The target is an Hpt domain-containing protein from Hyphomicrobiales; such domains typically relay phosphoryl groups in bacterial signalling. The site is a helical surface with both charged and nonpolar side chains, and the binder is a nanobody. Nothing here was measured: the structures and all effects on binding are a model's predictions.

Target sequence: MPIDMQALEKLKRVMGGGDEDLRELIESFLEEAPTLITALEHAYAEADHAGARRAAHSLKSNARDMGAMELGETCACIEGCYVAGNLPAASDIGRAKALHAQAAIELSSMLRRGA

Starting nanobody: QVQLVESGGGLVQPGGSLRLSCAASGSDFIFLKAGWYRQAPGKQRELVAHIRLSGRIKYADSVKGRFTISRDNAKNTVYLQMNSLKPEDTAVYYCNERFLIITAGPGTTATVIDSWGQGTQVTVSS

Predicted structure:
Amino acid sequence: MPIDMQALEKLKRVMGGGDEDLRELIESFLEEAPTLITALEHAYAEADHAGARRAAHSLKSNARDMGAMELGETCACIEGCYVAGNLPAASDIGRAKALHAQAAIELSSMLRRGA
Amino acid sequence: QVQLVESGGGLVQPGGSLRLSCAASGSDFIFLKAGWYRQAPGKQRELVAHIRLSGRIKYADSVKGRFTISRDNAKNTVYLQMNSLKPEDTAVYYCNERFLIITAGPGTTATVIDSWGQGTQVTVSS
């Protein structure tokens, strides 16, 4: 699933229409999201349920703002498992990692093109 | 994984120019940020200039107007054009680059890597 350009256009409008501000938000996501993915994976592997829930929550919000909707949905499901007192499947963690990598490739390409 | 090759240092007279290059080689990396740092004998390493993927550039006050950082995306090379060089610019210059590495295969991953060059001497003396 590609980046939802309507989400990015909406974010840009909320910020007053500045291309530079949008580019800085995309850059921040590219730098911070790998840390959150690693935190999620590590917390999952260590049975740190509170840590995993927090990382999934942050990834969900950040992904939706950036238009990475499948990543956002996957993180919402992971968070929802923990809220319900259940463990997510390891395949859900793997899917979040793959979707993050896809979003990172697309978002970085957009910054190179001047998006 | 990602190798940085620095070049362009040397000895130059005051008022002269040098162009430093930092070429990144490897596959399947995404550039995030690059910077040039310098360290004179007995001093701490200091930022000279950096450029981010977003296009944002920052210079140390001591080099504004004289130095220009740029990046050639096709060559994966970051440059520092140094004009109007002064004796106080004498130092070992280091490039630092940050990348996102995408490793395909079982358990696809994206990892942030910081790499440093070996340093290149710039000497400005009459």
């Amino acid at each position: 699933m590609p980046i939802d350009m309507q989400a990015l256009e909406k974010l840009k409008r909320v910020m007053g229409g500045g291309d530079e501000d949008l580019r800085e938000l995309i850059e921040s996501f590219l730098e911070e999201a790998p840390t959150l993915i690693t935190a999620l994976e590590h917390a999952y592997a260590e049975a740190d349920h509170a840590g995993a829930r927090r990382a999934a929550h942050s990834l969900k919000s950040n992904a939706r703002d950036m238009g990475a909707m499948e990543l956002g949905e996957t993180c919402a499901c992971i968070e929802g498992c923990y809220v319900a007192g259940n463990l997510p499947a390891a395949s859900d963690i793997g899917r979040a990692k793959a979707l993050h990598a896809q979003a990172a490739i697309e978002l970085s390409s957009m910054l190179r093109r001047g998006a | 994984q990602v190798q940085l090759v620095e070049s362009g240092g040397g000895l130059v007279q005051p008022g002269g120019s040098l162009r430093l290059s930092c070429a990144a080689s490897g596959s399947d990396f995404i550039f995030l940020k690059a910077g040039w740092y310098r360290q004179a004998p007995g001093k701490q390493r200091e930022l000279v200039a950096h450029i981010r993927l977003s296009g944002r550039i920052k210079y140390a006050d001591s080099v504004k107007g004289r130095f220009t950082i740029s990046r050639d995306n096709a060559k994966n090379t970051v440059y520092l054009q140094m004009n109007s060089l002064k004796p106080e610019d004498t130092a070992v210059y280091y490039c630092n680059e940050r990348f996102l590495i995408i490793t395909a295969g079982p358990g696809t991953t994206a990892t942030v890597i910081d790499s440093w060059g070996q340093g290149t001497q710039v000497t400005v003396s009459s």

Residues are numbered sequentially along each chain, not by an antibody scheme. Mutations are always in the nanobody, and the residues they contact are the target's. The starting design is the first running best.

## Step 1: All three loops

What does Ile30Leu/Arg52Gln/Gly55Asn/Thr108Val do? In CDR1, Ile30 rests on Ile105 and Ser108. In CDR2, Arg52 forms salt bridges with Glu27 and Glu31, and Gly55 grazes Arg23. In CDR3, Thr108 brushes Lys97 and Ala101.

The set is predicted to diminish binding, and the model finds no reliable pose. Losing a positive charge beside the glutamates is one plausible cause.

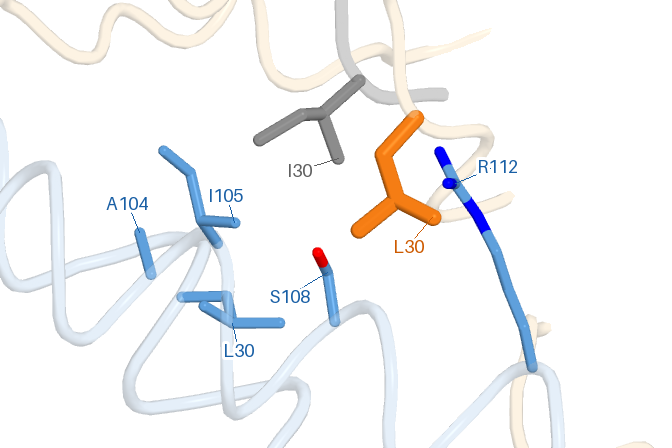
Ile30Leu near target Ile105 and Ser108, with the old side chain gray, the new one orange and target residues blue. In every panel, a dashed line is a polar contact in that particular model; the description keeps to bonds found in a majority of the models.

## Step 2: Proline in CDR2

How does Ile30Val/Ser54Pro/Arg98Lys/Ala110Ile fare? Ile30 lies on Ile105 and Ser108, while Ser54 hydrogen bonds to Glu27 and, through a backbone bond, to Arg23. CDR3's Arg98 only skims Glu31, as Ala110 does Pro34, His100 and Ala101.

The variant is less likely to bind, by the model, and its placement is uncertain. Proline lacks both a hydroxyl and a backbone NH, which may disrupt the bonding here.

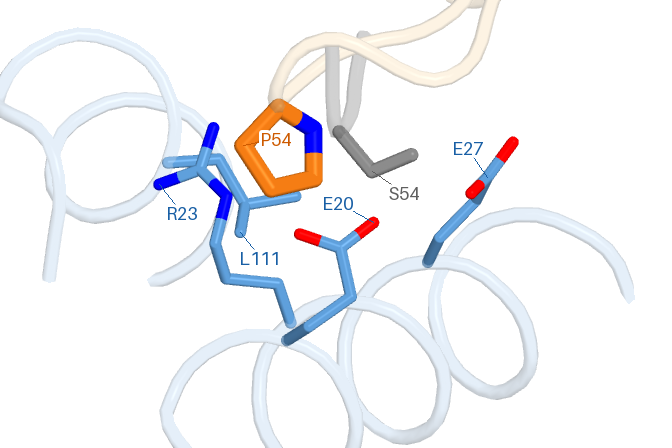
Ser54Pro, overlaid on the earlier pose, near target Arg23 and Glu27.

## Step 3: An added methyl

What about Ser54Thr alone, at the serine that bonds to Arg23 and Glu27?

Predicted binding is essentially unchanged, so serine stays. Threonine keeps the backbone bond to Arg23 and lies against both residues, but loses the hydrogen bond to Glu27. That bond seems dispensable, at least with threonine.

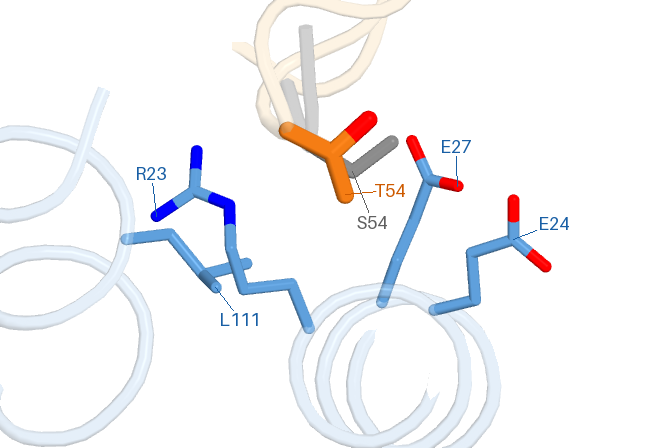
Ser54Thr beside target Arg23 and Glu27.

## Step 4: Three aromatic rings

What follows from Leu32Tyr/Leu53Phe/Leu100Ile/Gly107Phe? The nanobody's Leu32 meets target Leu30, Leu53 sits on Ser108 and Leu111, Leu100 covers Pro34, and Gly107 lies at the edge of Lys97.

The predicted effect is negative, with no convincing pose. The rings may crowd the interface, though no single one can be blamed.

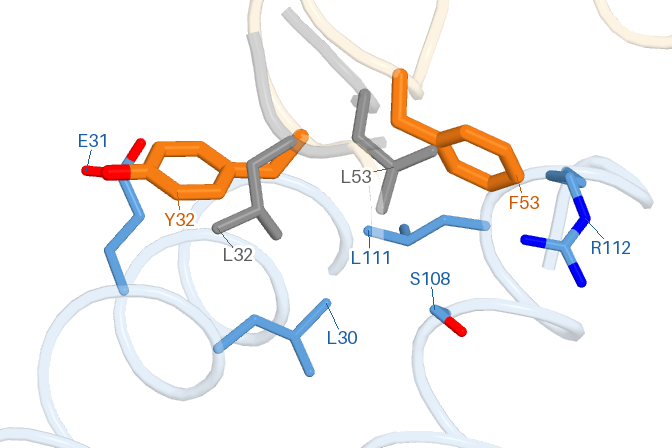
Leu53Phe and Leu32Tyr, overlaid on the earlier pose, near target Leu30, Ser108 and Leu111.

## Step 5: Polar to nonpolar

How does Arg56Phe/Thr108Ile compare? Arg56, in CDR2, makes a salt bridge with Glu24, and Thr108 lightly touches Lys97 and Ala101.

The two designs are about level by the score, and the running best stays. Phe56 hardly reaches Glu24, Ile108 settles on Ala98 and Ala101, and Leu100 loses contact with Pro34. Gains and losses may cancel.

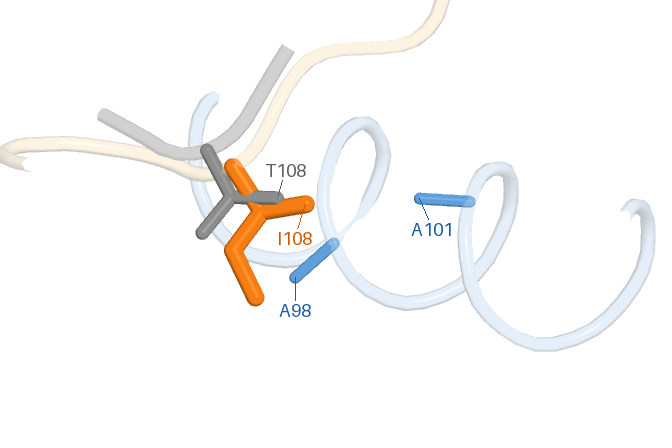
Thr108Ile beside target Ala98 and Ala101.

## Step 6: Bulk and charge

What happens with Ile30Leu/Leu53Tyr/Ile102Arg/Ala110Trp? Ile30 contacts Ile105 and Ser108, Leu53 contacts Ser108 and Leu111, and CDR3's Ile102 lies over Ala101 and Ile105. Ala110 skims Pro34, His100 and Ala101.

This variant is predicted to bind more weakly and cannot be placed with confidence. A charge on a nonpolar patch could be responsible, as could either large ring.

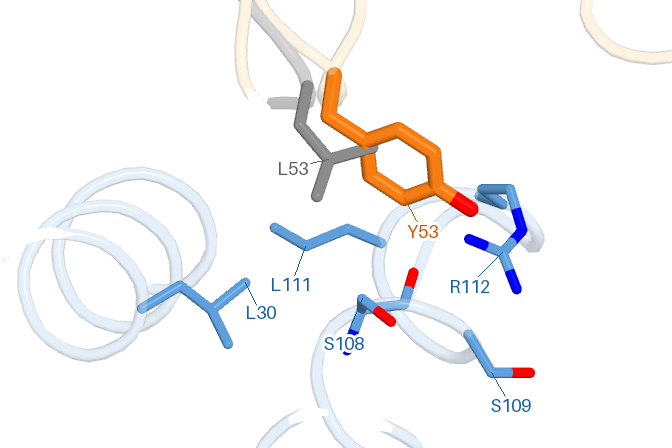
Leu53Tyr, overlaid on the earlier pose, near target Leu30, Ser108 and Leu111.

## Step 7: Two hydroxyls

Where does Leu53Tyr/Arg56Ser lead? It replaces the leucine on Ser108 and Leu111 and the arginine paired with Glu24.

It is inferior by the score, with no dependable pose. Step 5 gave up the same salt bridge at no net cost, so tyrosine is the stronger suspect, though serine is untested alone.

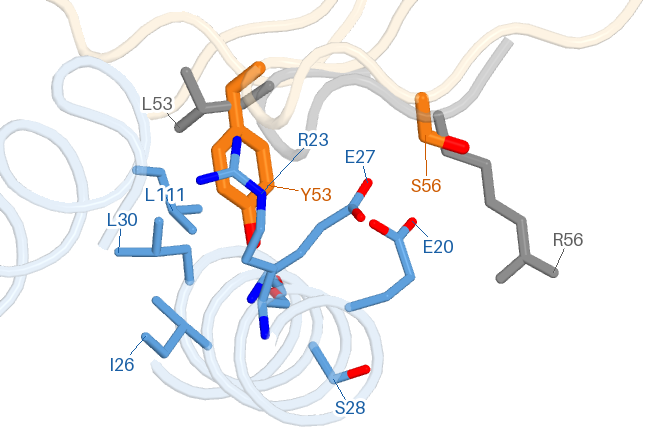
Leu53Tyr and Arg56Ser, overlaid on the earlier pose, near target Arg23, Glu27 and Leu111.

## Step 8: Phenylalanine and serine

What does Arg56Phe/Thr109Ser bring? Arg56 pairs with Glu24, and Thr109, in CDR3, leans on Lys97.

The pair is predicted to boost binding, and both mutations enter the running best. Phe56 has no persistent contact, and Ser109 merely brushes Lys97 and Ala101. Elsewhere, Arg98 gains a salt bridge with Glu31 while Ile102 leaves Ala101. The mutated residues' own contacts don't explain the gain; a shift in CDR3 might.

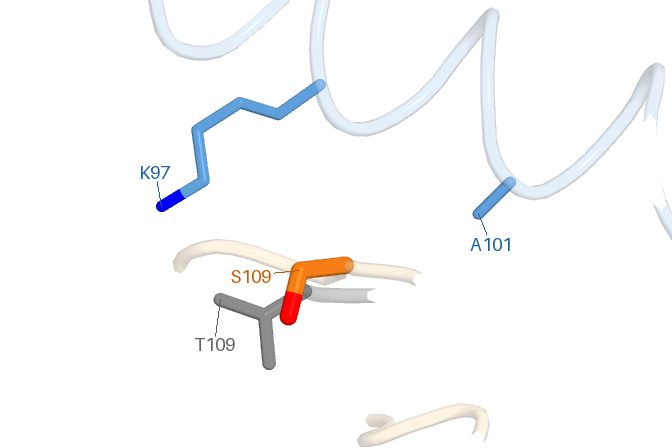
Thr109Ser beside target Lys97 and Ala101.

## Step 9: Two leucines turn polar

What is the effect of Leu32Ser/Leu53Gln? Leu32 touches the target's Leu30, and Leu53 touches Ser108 and Leu111.

The variant is far less likely to bind, by the model, and has no settled pose. Polar side chains are probably poor cover for the target's two leucines.

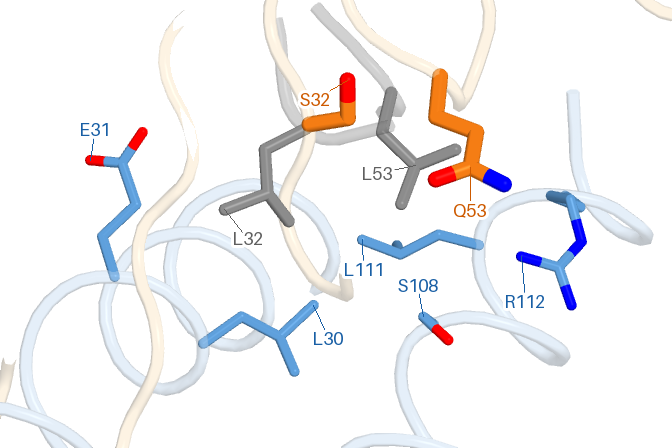
Leu53Gln and Leu32Ser, overlaid on the earlier pose, near target Leu30 and Leu111.

## Step 10: A moved branch

What does Leu53Ile do by itself, where leucine rests on Ser108 and Leu111?

The predicted effect is positive, and Ile53 is carried forward. It keeps both contacts and adds Glu27. Isoleucine is leucine's size but branches nearer the backbone, so the gain likely comes from shape.

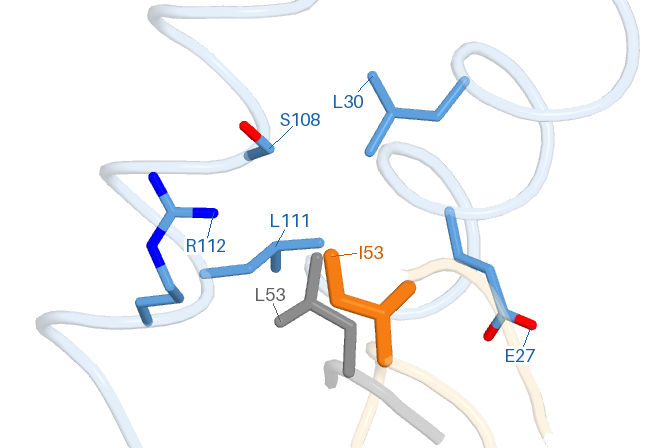
Leu53Ile among target Glu27, Ser108 and Leu111.

## Step 11: Smaller side chains

How about Ile30Val/Leu100Gly? Ile30 sits against Ile105 and Ser108, and Leu100 against Pro34.

Binding is predicted to be much weaker, and no clear pose emerges. Both mutations remove nonpolar surface, and glycine may also loosen CDR3.

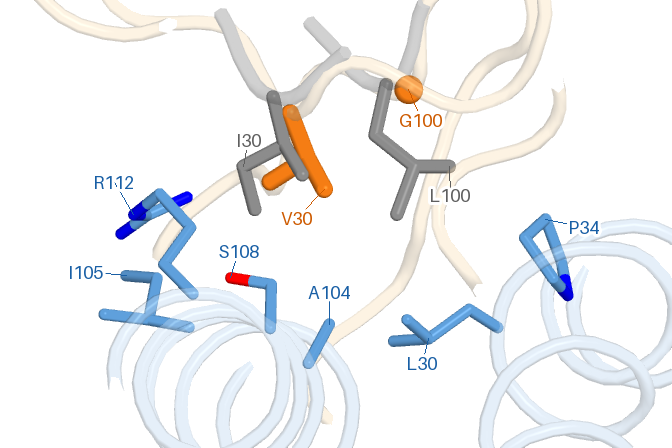
Ile30Val and Leu100Gly, overlaid on the earlier pose, near target Pro34, Ile105 and Ser108.

## Step 12: Reworking CDR3

What comes of Arg98His/Thr108Trp/Ser109Val/Ala110Tyr? Arg98 bridges to Glu31, and Thr108 now lies on Ala98 with a backbone-to-backbone hydrogen bond. Ser109 grazes Lys97 and Ala101, and Ala110 rests on Ala101.

The set is predicted to diminish binding. Trp108 spreads over Lys97, Ala98 and Ala101, with a backbone bond to Lys97. Tyr110 reaches Pro34, Ile37, Lys97 and His100, hydrogen bonding to the histidine. His98 and Val109, however, make no lasting contact. The lost salt bridge may outweigh all that new packing.

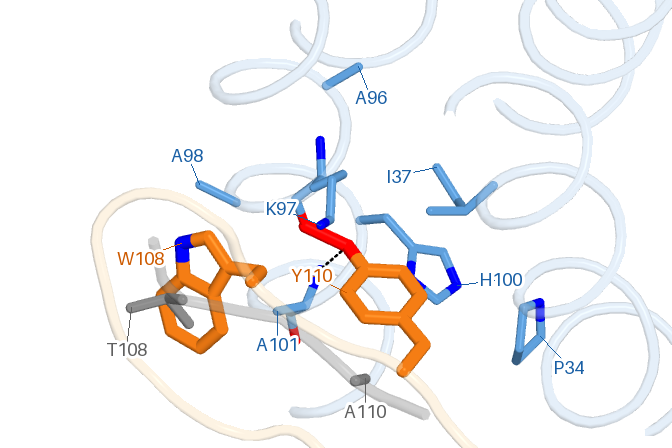
Ala110Tyr and Thr108Trp near target Pro34, Lys97, Ala98 and His100.

## Step 13: Other hydrophobic shapes

How does Ile53Met/Leu100Phe perform? Ile53 contacts Glu27, Ser108 and Leu111, and Leu100 contacts Pro34.

It is far inferior by the score, without a trustworthy pose. Both replacements are nonpolar, which suggests that shape matters at one or both positions.

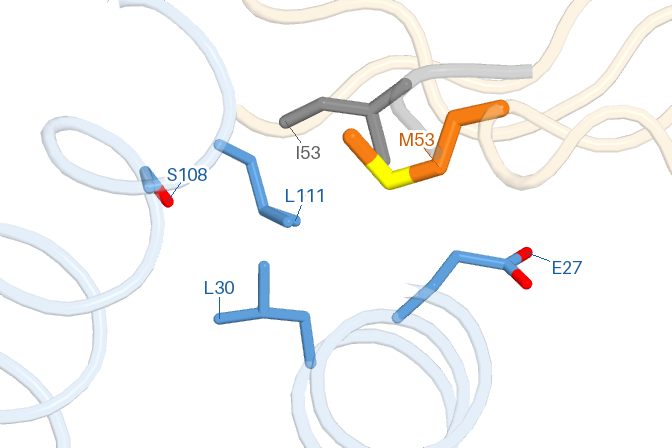
Ile53Met among target Glu27, Leu30, Ser108 and Leu111.

## Step 14: Backbone flexibility

What about Ile30Val/Leu32Pro/Ser54Gly/Leu100Phe? Ile30 meets Ile105 and Ser108, Leu32 meets target Leu30, and Leu100 meets Pro34. Ser54 lies along Arg23, Glu24 and Glu27, bonding to Arg23 and Glu27.

The predicted effect is strongly negative, and the pose is unresolved. Proline and glycine may reshape their loops, and Leu100Phe was also part of step 13's large drop.

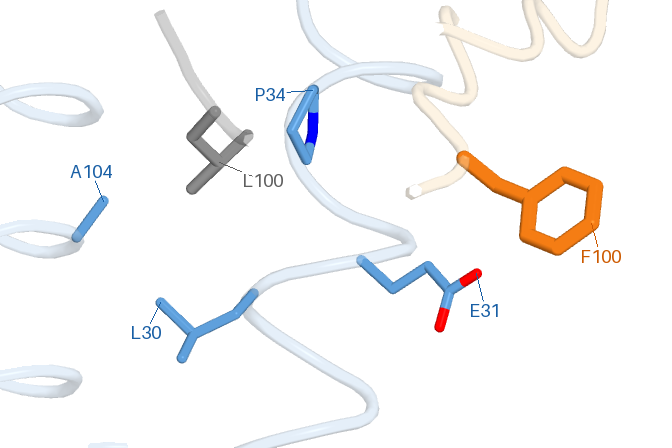
Leu100Phe, overlaid on the earlier pose, near target Leu30, Glu31 and Pro34.

## Step 15: CDR1 with CDR3

What does Phe31Pro/Thr108Ile/Val112Ala/Ile113Val do? Phe31, in CDR1, and Ile113, in CDR3, have no regular target contact. Thr108 packs and bonds with Ala98, and Val112 touches Pro34.

The variant is predicted to bind much more tightly, and all four mutations are kept. Pro31 meets Arg112, Ile108 covers Ala98 and Ala101, Ala112 still reaches Pro34, and Val113 stays clear. Ile53 gains target Leu30, while the nanobody's Lys33 loses a salt bridge with Glu31. Proline may steady CDR1 and isoleucine should suit the alanines, but neither is isolated, and Thr108Ile brought no net gain in step 5's pair.

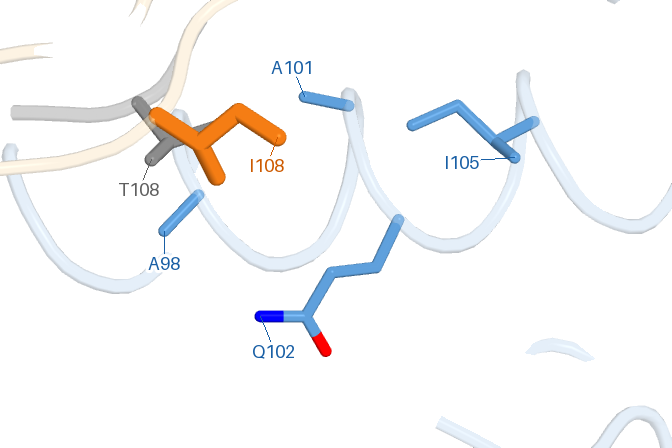
Thr108Ile near target Ala98, Ala101 and Ile105.

## What the target wants

The best design overall carries Phe31Pro/Leu53Ile/Arg56Phe/Thr108Ile/Thr109Ser/Val112Ala/Ile113Val. It is far superior to the start by the score, with a confidently modelled interface.

Final nanobody: QVQLVESGGGLVQPGGSLRLSCAASGSDFIPLKAGWYRQAPGKQRELVAHIRISGFIKYADSVKGRFTISRDNAKNTVYLQMNSLKPEDTAVYYCNERFLIITAGPGISATAVDSWGQGTQVTVSS

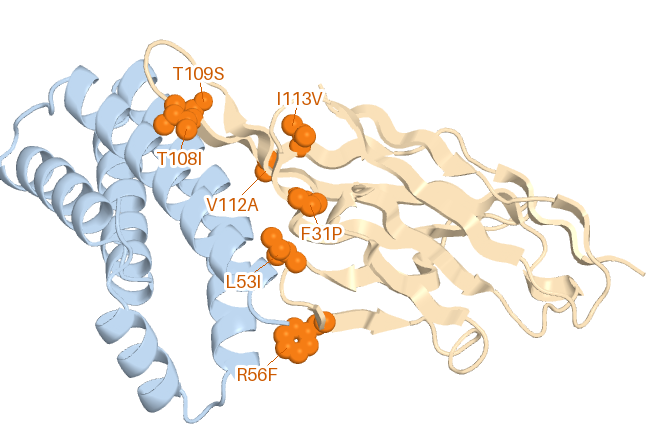
The final complex, with the target pale blue, the nanobody pale orange and the changed side chains as orange spheres.

The predictions favor medium-sized aliphatic side chains on the target's nonpolar patches: the nanobody's Ile30 and Ile102 on Ile105, Leu32 and Ile53 on target Leu30, Leu100 on Pro34, and Ile108 on Ala98 and Ala101. Ile53, which also covers Leu111, is the only gain traced to a single mutation.

On the charged part of the site, the favored design pairs Arg52 with Glu27 and Arg98 with Glu31, and serine or threonine at 54 bonds to Arg23. Position 56 need not be charged: Phe56 ends up against Glu20 and Glu24. Pro31 and framework Asn73 lie against Arg112.

The predictions disfavor aromatic, polar or methionine replacements at 53, changes to Ile30, Leu32 or Leu100, proline or glycine at 54, and loss of Arg52 or Arg98. All were tried only in combinations, so each warning is tentative.